Engineer: The target is a CheX-like chemotaxis phosphatase domain from Thermodesulfobacteriota. The site lies mainly along its strands and their adjoining loops.

Target sequence: MDLDLQKQIIDSTQAVFDTMLMMPLTPGMSLAEKVYEFKNSISGMLGFAGEIQGMLTIHCPQEVAFAITSALLGMDVDEVDADVKDTVGEMANMILGGIKDGFTEHGVEINLAVPTVLAGRSYRVSGMDDASWTTVPFYLDEGELLVELKLKAPK

Starting binder, an 89-residue miniprotein: SKIELIPPSVTVFKDDEFDEENSATVTLPSPIDLDGDGVSYNPPSQEELDEVLEKVKNGETGISFEITDLPPEEQQEFLDKLIEAIEAQ

Co-folded model of the target and the binder:
């Protein structure tokens, strides 16, 4: 069975932005090097397990998170608050939900944890250092967001 | 039943220099219910959690700790407090 992780990330992320947010989104090429340090950003972190184990992370510069929250709630957003954090957590849920559906179509079942959201001025996100990783950048007018999928090596 | 993944670590810095000597690191487990019978938690005491936050508020630097077995809502609340404490310095 062959899981094209870049395709799964792109398909799910674009579907969420197209159907729930109606925001234009341009995928980029998978990154060659990890990005793990962030400034003035919000990250959603969501673990999963089942036939494979891993973690999905979405990293948004705050301006991108504001734009997403504004689109979802139909109001101006210009500071980090509970609504912005909840939005990023729900984005992680929706994106991984679409990836889960793609995995199911390939005969792989997973269960999702609950997202954890980090909003900070300067921070690093690390973990699952032995995992394989795929990170896809997505471009909006407001900036660049990253969707990262880490998978634990098969046993 | 639950499975604990290798959890993410989050390092929050006092400033934008990414100097680990001016940071706090926390590990955030995300247990998953594989059997549908719920996840059981055995969290640290509130006193243990408060002690960690007080160390950060008192300006201890280059610290690392693992906060395990918190329900998701409590884990999120603790993380928010930790970030607030570090960034207030």
């Amino acid at each position: 069975m062959d899981l094209d992780l870049q395709k799964q990330i792109i398909d799910s992320t674009q579907a969420v932005f197209d159907t729930m947010l109606m925001m234009p989104l341009t995928p980029g090429m998978s990154l060659a090097e990890k990005v793990y340090e962030f400034k003035n950003s919000i990250s959603g972190m969501l673990g999963f397990a089942g036939e494979i184990q891993g973690m999905l992370t979405i990293h948004c510069p705050q301006e991108v998170a504001f734009a997403i929250t504004s689109a979802l709630l139909g109001m101006d957003v210009d500071e980090v608050d509970a609504d912005v954090k909840d939005t990023v957590g729900e984005m992680a849920n929706m994106i991984l939900g679409g990836i889960k559906d793609g995995f199911t179509e390939h005969g792989v079942e997973i269960n999702l944890a609950v997202p954890t959201v980090l909003a900070g001025r300067s921070y690093r996100v690390s973990g699952m250092d032995d995992a394989s990783w795929t990170t896809v950048p997505f471009y909006l007018d407001e900036g660049e967001l990253l969707v990262e999928l880490k998978l634990k090596a098969p046993k | 039943s639950k499975i604990e993944l290798i959890p993410p670590s989050v390092t929050v810095f006092k400033d934008d220099e990414f100097d680990e000597e001016n940071s706090a690191t926390v590990t955030l487990p995300s247990p998953i219910d594989l059997d549908g019978d719920g996840v059981s938690y055995n969290p640290p005491s509130q006193e243990e959690l408060d002690e960690v936050l007080e160390k950060v508020k008192n300006g201890e630097t280059g610290i690392s700790f693992e906060i395990t077995d918190l329900p998701p809502e409590e884990q999120q609340e603790f993380l928010d407090k930790l970030i607030e404490a570090i960034e207030a310095q």

Analyst: All structures and binding effects here are model predictions, not experimental findings. The starting binder is the reference until a variant improves on it.

Engineer: How would binding shift with F18L and L34G?

Analyst: It would likely weaken. The binder's loop residue F18 lies against target E37, K39, S122 and Y123, while leucine reaches only E37. Glycine gives up L34's contact with target A49. Either loss of surface could matter.

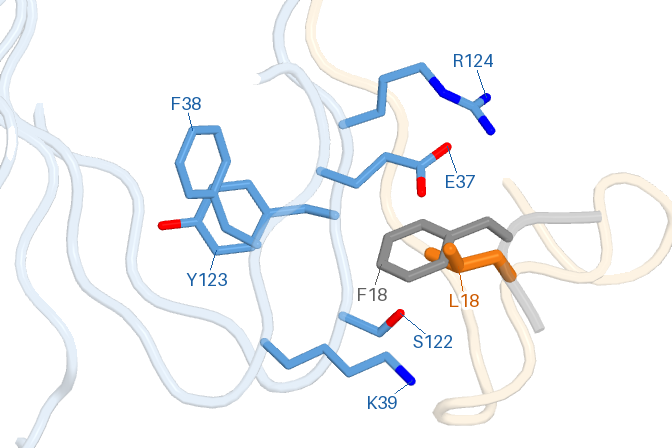
F18L beside target E37, K39, S122 and Y123, with the old side chain gray, the new one orange and target residues blue. Only one of the repeated predictions is pictured each time, with dashes for its possible hydrogen bonds; only those that persist from model to model count as bonds in the text.

Engineer: With L28M and D33Q in the second strand, is the complex more or less stable?

Analyst: Less stable, as modelled. Both original residues only graze the target. Methionine settles against target T116, but glutamine finds no lasting partner, and binder L5 and I32 lose target F48, which may outweigh the gain.

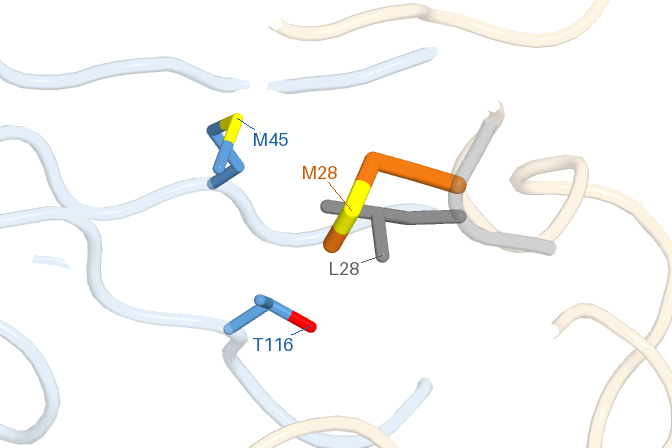
L28M near target M45 and T116.

Engineer: How do you rate T11G with Q75D for affinity?

Analyst: Strongly negative, most likely, with no reliable pose to inspect. Binder T11 pairs its backbone with target R124, and flexible glycine may destabilize that first strand. Q75, in the second helix, only brushes target T116, but its substitution could also contribute.

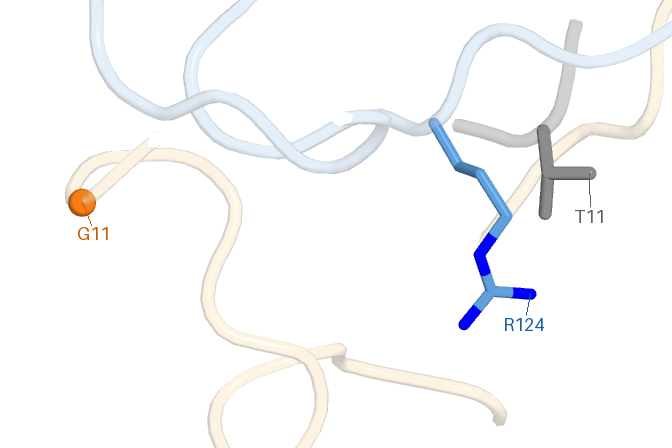
T11G near target R124, with the variant laid onto the reference pose.

Engineer: Are L34P and E87H expected to increase affinity?

Analyst: No, a large decrease is expected. Proline keeps the contact with target A49, though it may constrain the loop. Histidine, in the second helix, still touches target R121 but loses glutamate's salt bridge and hydrogen bonds there. A mostly neutral ring is plausibly a poorer partner for arginine.

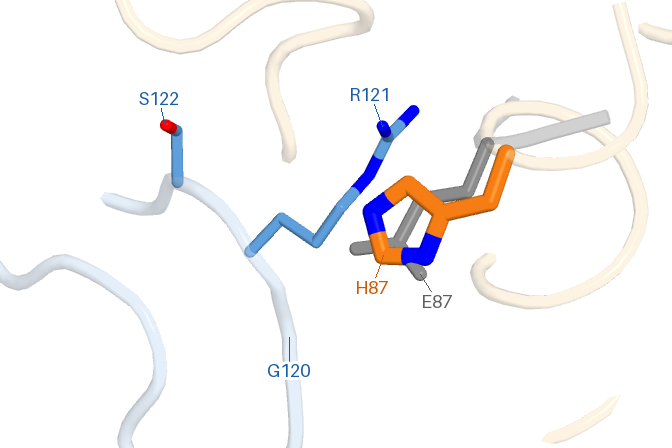
E87H beside target G120 and R121.

Engineer: What would S30Q and E87D do to binding?

Analyst: It would probably strengthen greatly, and this variant becomes the reference. Serine in the second strand hardly reaches target A113. Glutamine lies against it and hydrogen-bonds to target T116 and the backbones of M45, G47 and V114. Its longer reach and an amide that both donates and accepts seem well suited here. Aspartate keeps the salt bridge to target R121.

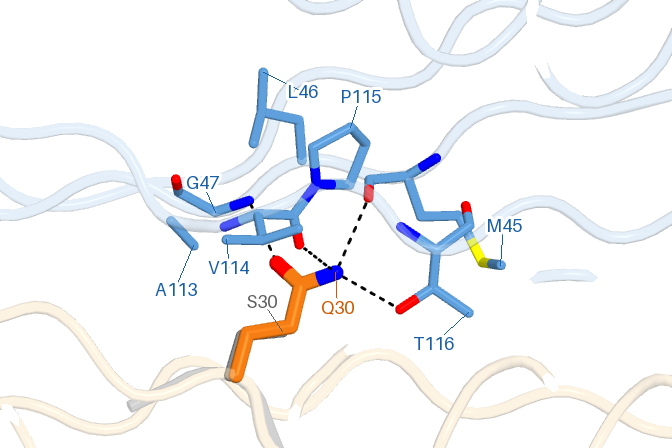
S30Q among target M45, G47, A113, V114 and T116.

Engineer: Would F18H and Q30M make the complex more or less stable?

Analyst: Much less stable, by prediction. Methionine touches target M45, L46 and T116 but cannot reproduce glutamine's hydrogen bonds. Histidine hydrogen-bonds to target E37 and S122, yet loses phenylalanine's contacts with F38 and K39. Both exchanges may be costly.

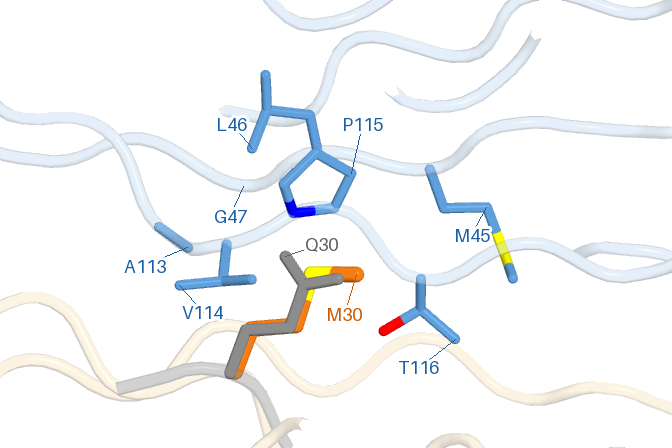
Q30M among target M45, L46, G47, V114 and T116.

Engineer: Are F13Y and D15R positive, negative or null for affinity?

Analyst: Null, most likely. In the first strand, tyrosine preserves backbone pairing with target S122 and contact with Y123, though not R124. In the following loop, arginine loses D15's hydrogen bond to S122, which seems dispensable here. The reference stays.

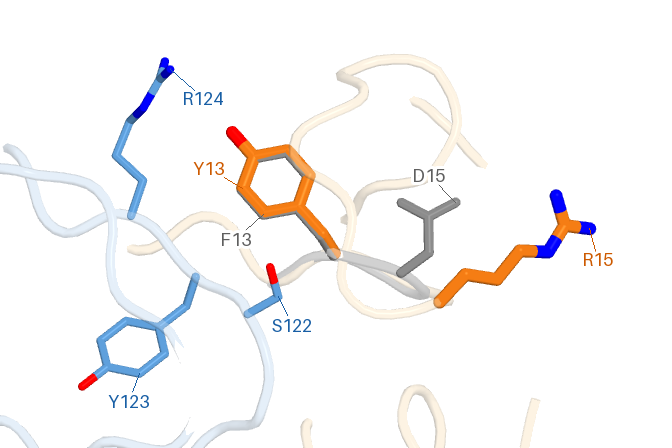
F13Y and D15R near target S122, Y123 and R124.

Engineer: Should affinity rise with P8I and V12L?

Analyst: Yes, an increase is expected, making this the reference. Isoleucine keeps proline's contacts with target M45 and M55 and generally suits a strand better. Leucine rests on target L118, which valine only skims. Better strand geometry, added hydrophobic contact or both could be responsible.

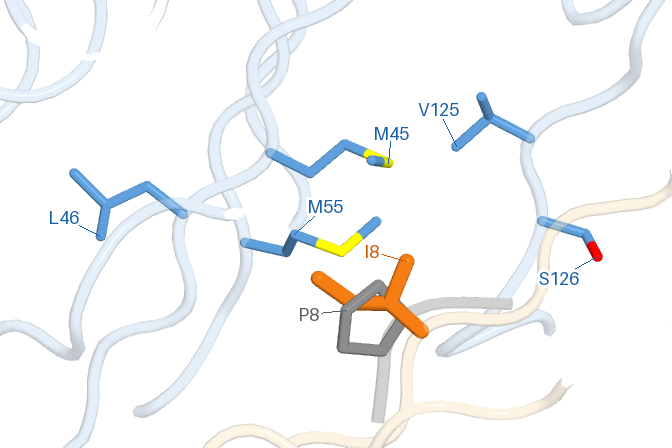
P8I beside target M45 and M55.

Engineer: How does binding respond to P7D and S9L in that same strand?

Analyst: It would probably not shift, so neither is kept. Binder position 7 stays at the fringe of target G127 and M128. Leucine adds contact with target S126 and retains serine's backbone pairing, which may be what counts at position 9.

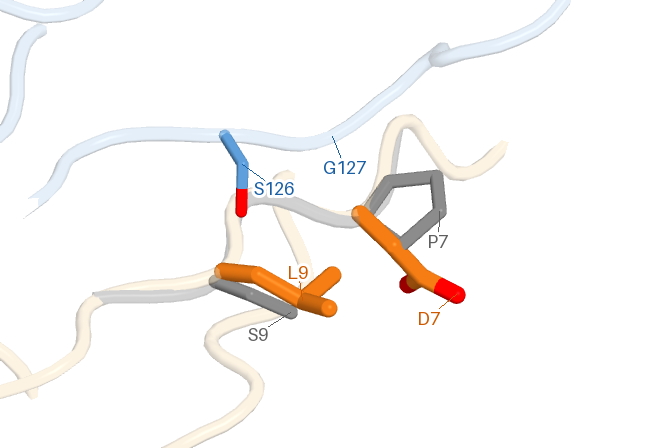
P7D and S9L near target S126 and G127.

Engineer: What happens to the complex's stability with Q76T and D80N in the second helix?

Analyst: It is predicted to fall. Threonine preserves glutamine's contact and hydrogen bond with target V117. Neutral asparagine loses D80's salt bridge to target K85, a plausible cost, and binder L12 also slips off target L118.

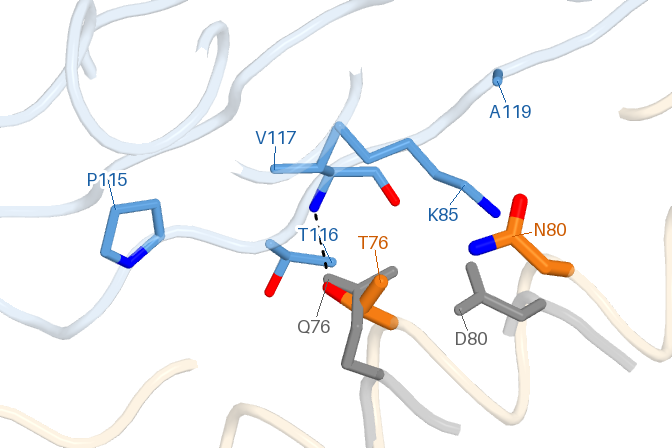
Q76T and D80N near target K85, V117 and A119.

Engineer: What is your affinity rating for Q30K with D80E?

Analyst: Negative, most likely. Glutamate maintains the bridge to target K85. Lysine keeps the hydrogen bond to target T116 but loses those to the backbone, perhaps because its tip can only donate. Binder L12 again leaves target L118.

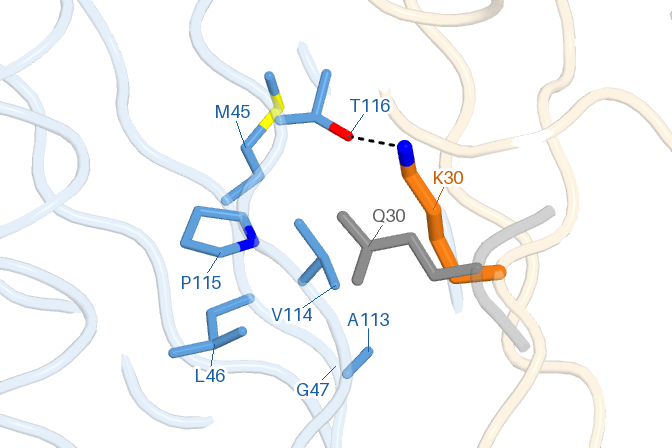
Q30K among target M45, G47, V114 and T116.

Engineer: Is higher affinity expected from I6A and L34R?

Analyst: No, a steep drop is expected. In the first strand, alanine retains target M128 but loses isoleucine's contact with G47. Arginine leaves target A49 and only grazes N111. Binder Q30 also loses its bond to target M45, so removing these hydrophobic side chains may unsettle the neighboring interface.

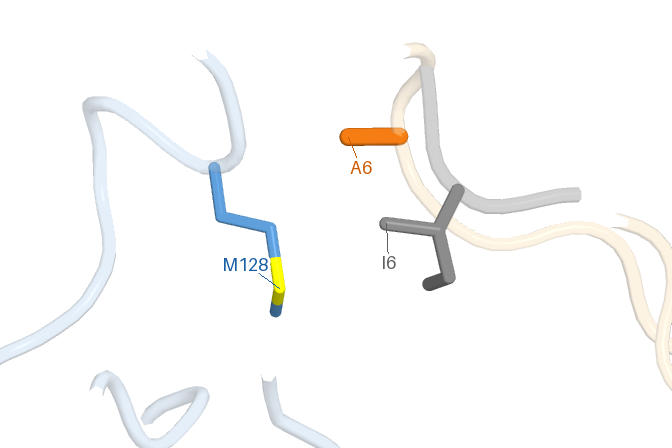
I6A near target M128, with the old binder laid onto the new pose.

Engineer: Which way would binding move with S9T and D87E?

Analyst: Probably neither way, leaving the reference unchanged. Threonine keeps the pairing with target S126, and glutamate makes the same contacts with target R121 as aspartate. That suggests S30Q drove the earlier gain, although it never appears alone.

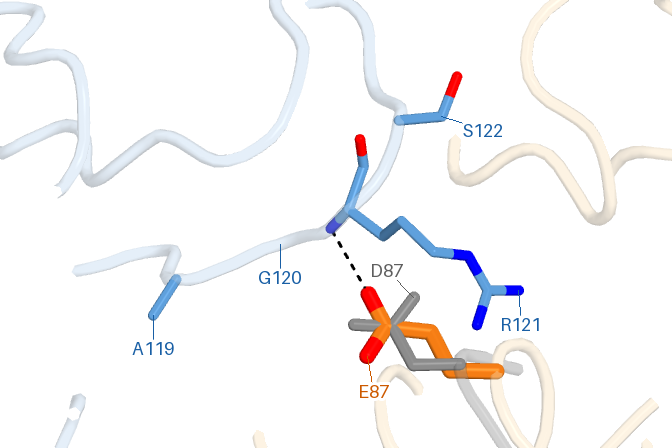
D87E beside target R121.

Engineer: Is the complex more or less stable with F18I and P72A?

Analyst: Less stable, according to the prediction. Alanine, in the second helix, still touches target V114 as proline does. Isoleucine keeps target E37 but loses F38 and K39, again suggesting that phenylalanine's broad ring is useful.

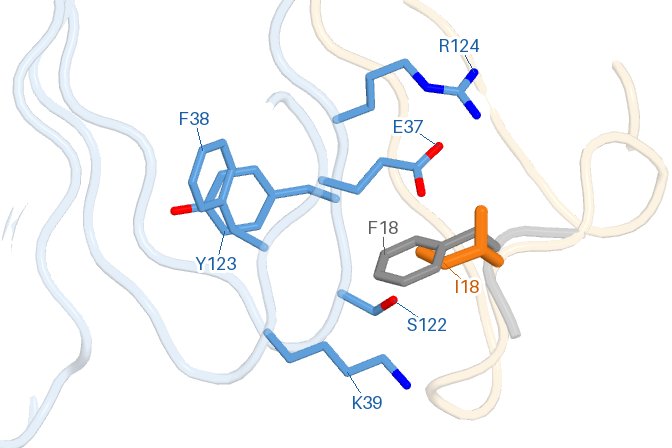
F18I beside target E37, F38 and K39.

Engineer: How would you rate F13V with D16A for affinity?

Analyst: Negative, most likely. Valine stays paired with target S122 but lacks the ring's contacts with Y123 and R124. Alanine loses D16's contact and hydrogen bond with target K39, and binder F18 comes away from target F38 and K39. The loop may need that support.

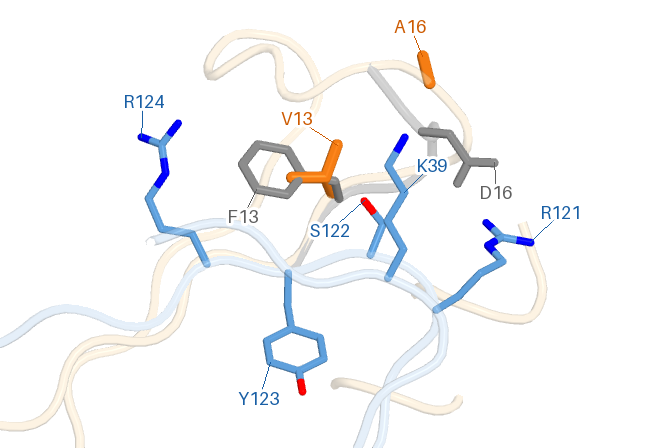
F13V and D16A near target K39, S122, Y123 and R124.

Engineer: Which design comes out best overall?

Analyst: The one carrying P8I, V12L, S30Q and E87D. Its modelled interface is confident, and it is predicted to bind far better than the starting binder.

Final sequence: SKIELIPISVTLFKDDEFDEENSATVTLPQPIDLDGDGVSYNPPSQEELDEVLEKVKNGETGISFEITDLPPEEQQEFLDKLIEAIDAQ

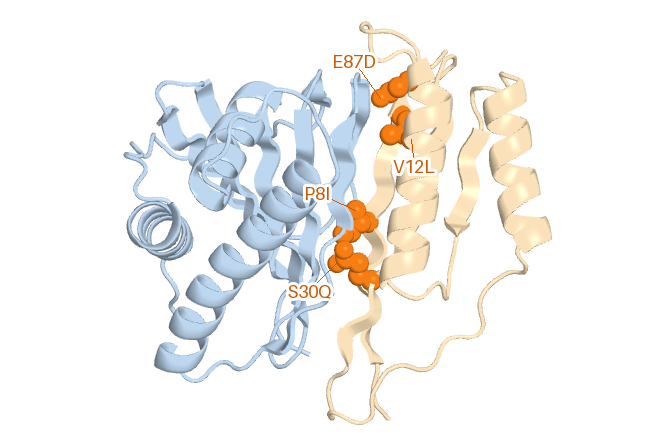
The final complex, with the target pale blue, the binder pale orange and side chains that differ from the start as orange spheres.

Engineer: What does this target want from a binder?

Analyst: The predictions favor a strand paired through binder positions 9, 11 and 13 with target S126, R124 and S122, supported by hydrophobic side chains at 6, 8, 10 and 12. They favor glutamine at 30 for hydrogen bonds to the target backbone, an aromatic ring at 13, phenylalanine at 18 and leucine at 34. Acids at 80 and 87 suit target K85 and R121, while positions 7, 9 and 15 appear tolerant.

They disfavor glycine in the paired strand, methionine or lysine at 30, smaller side chains at 6, 13 and 18, and removal of those acidic charges. Because the substitutions come in pairs, each preference remains an inference.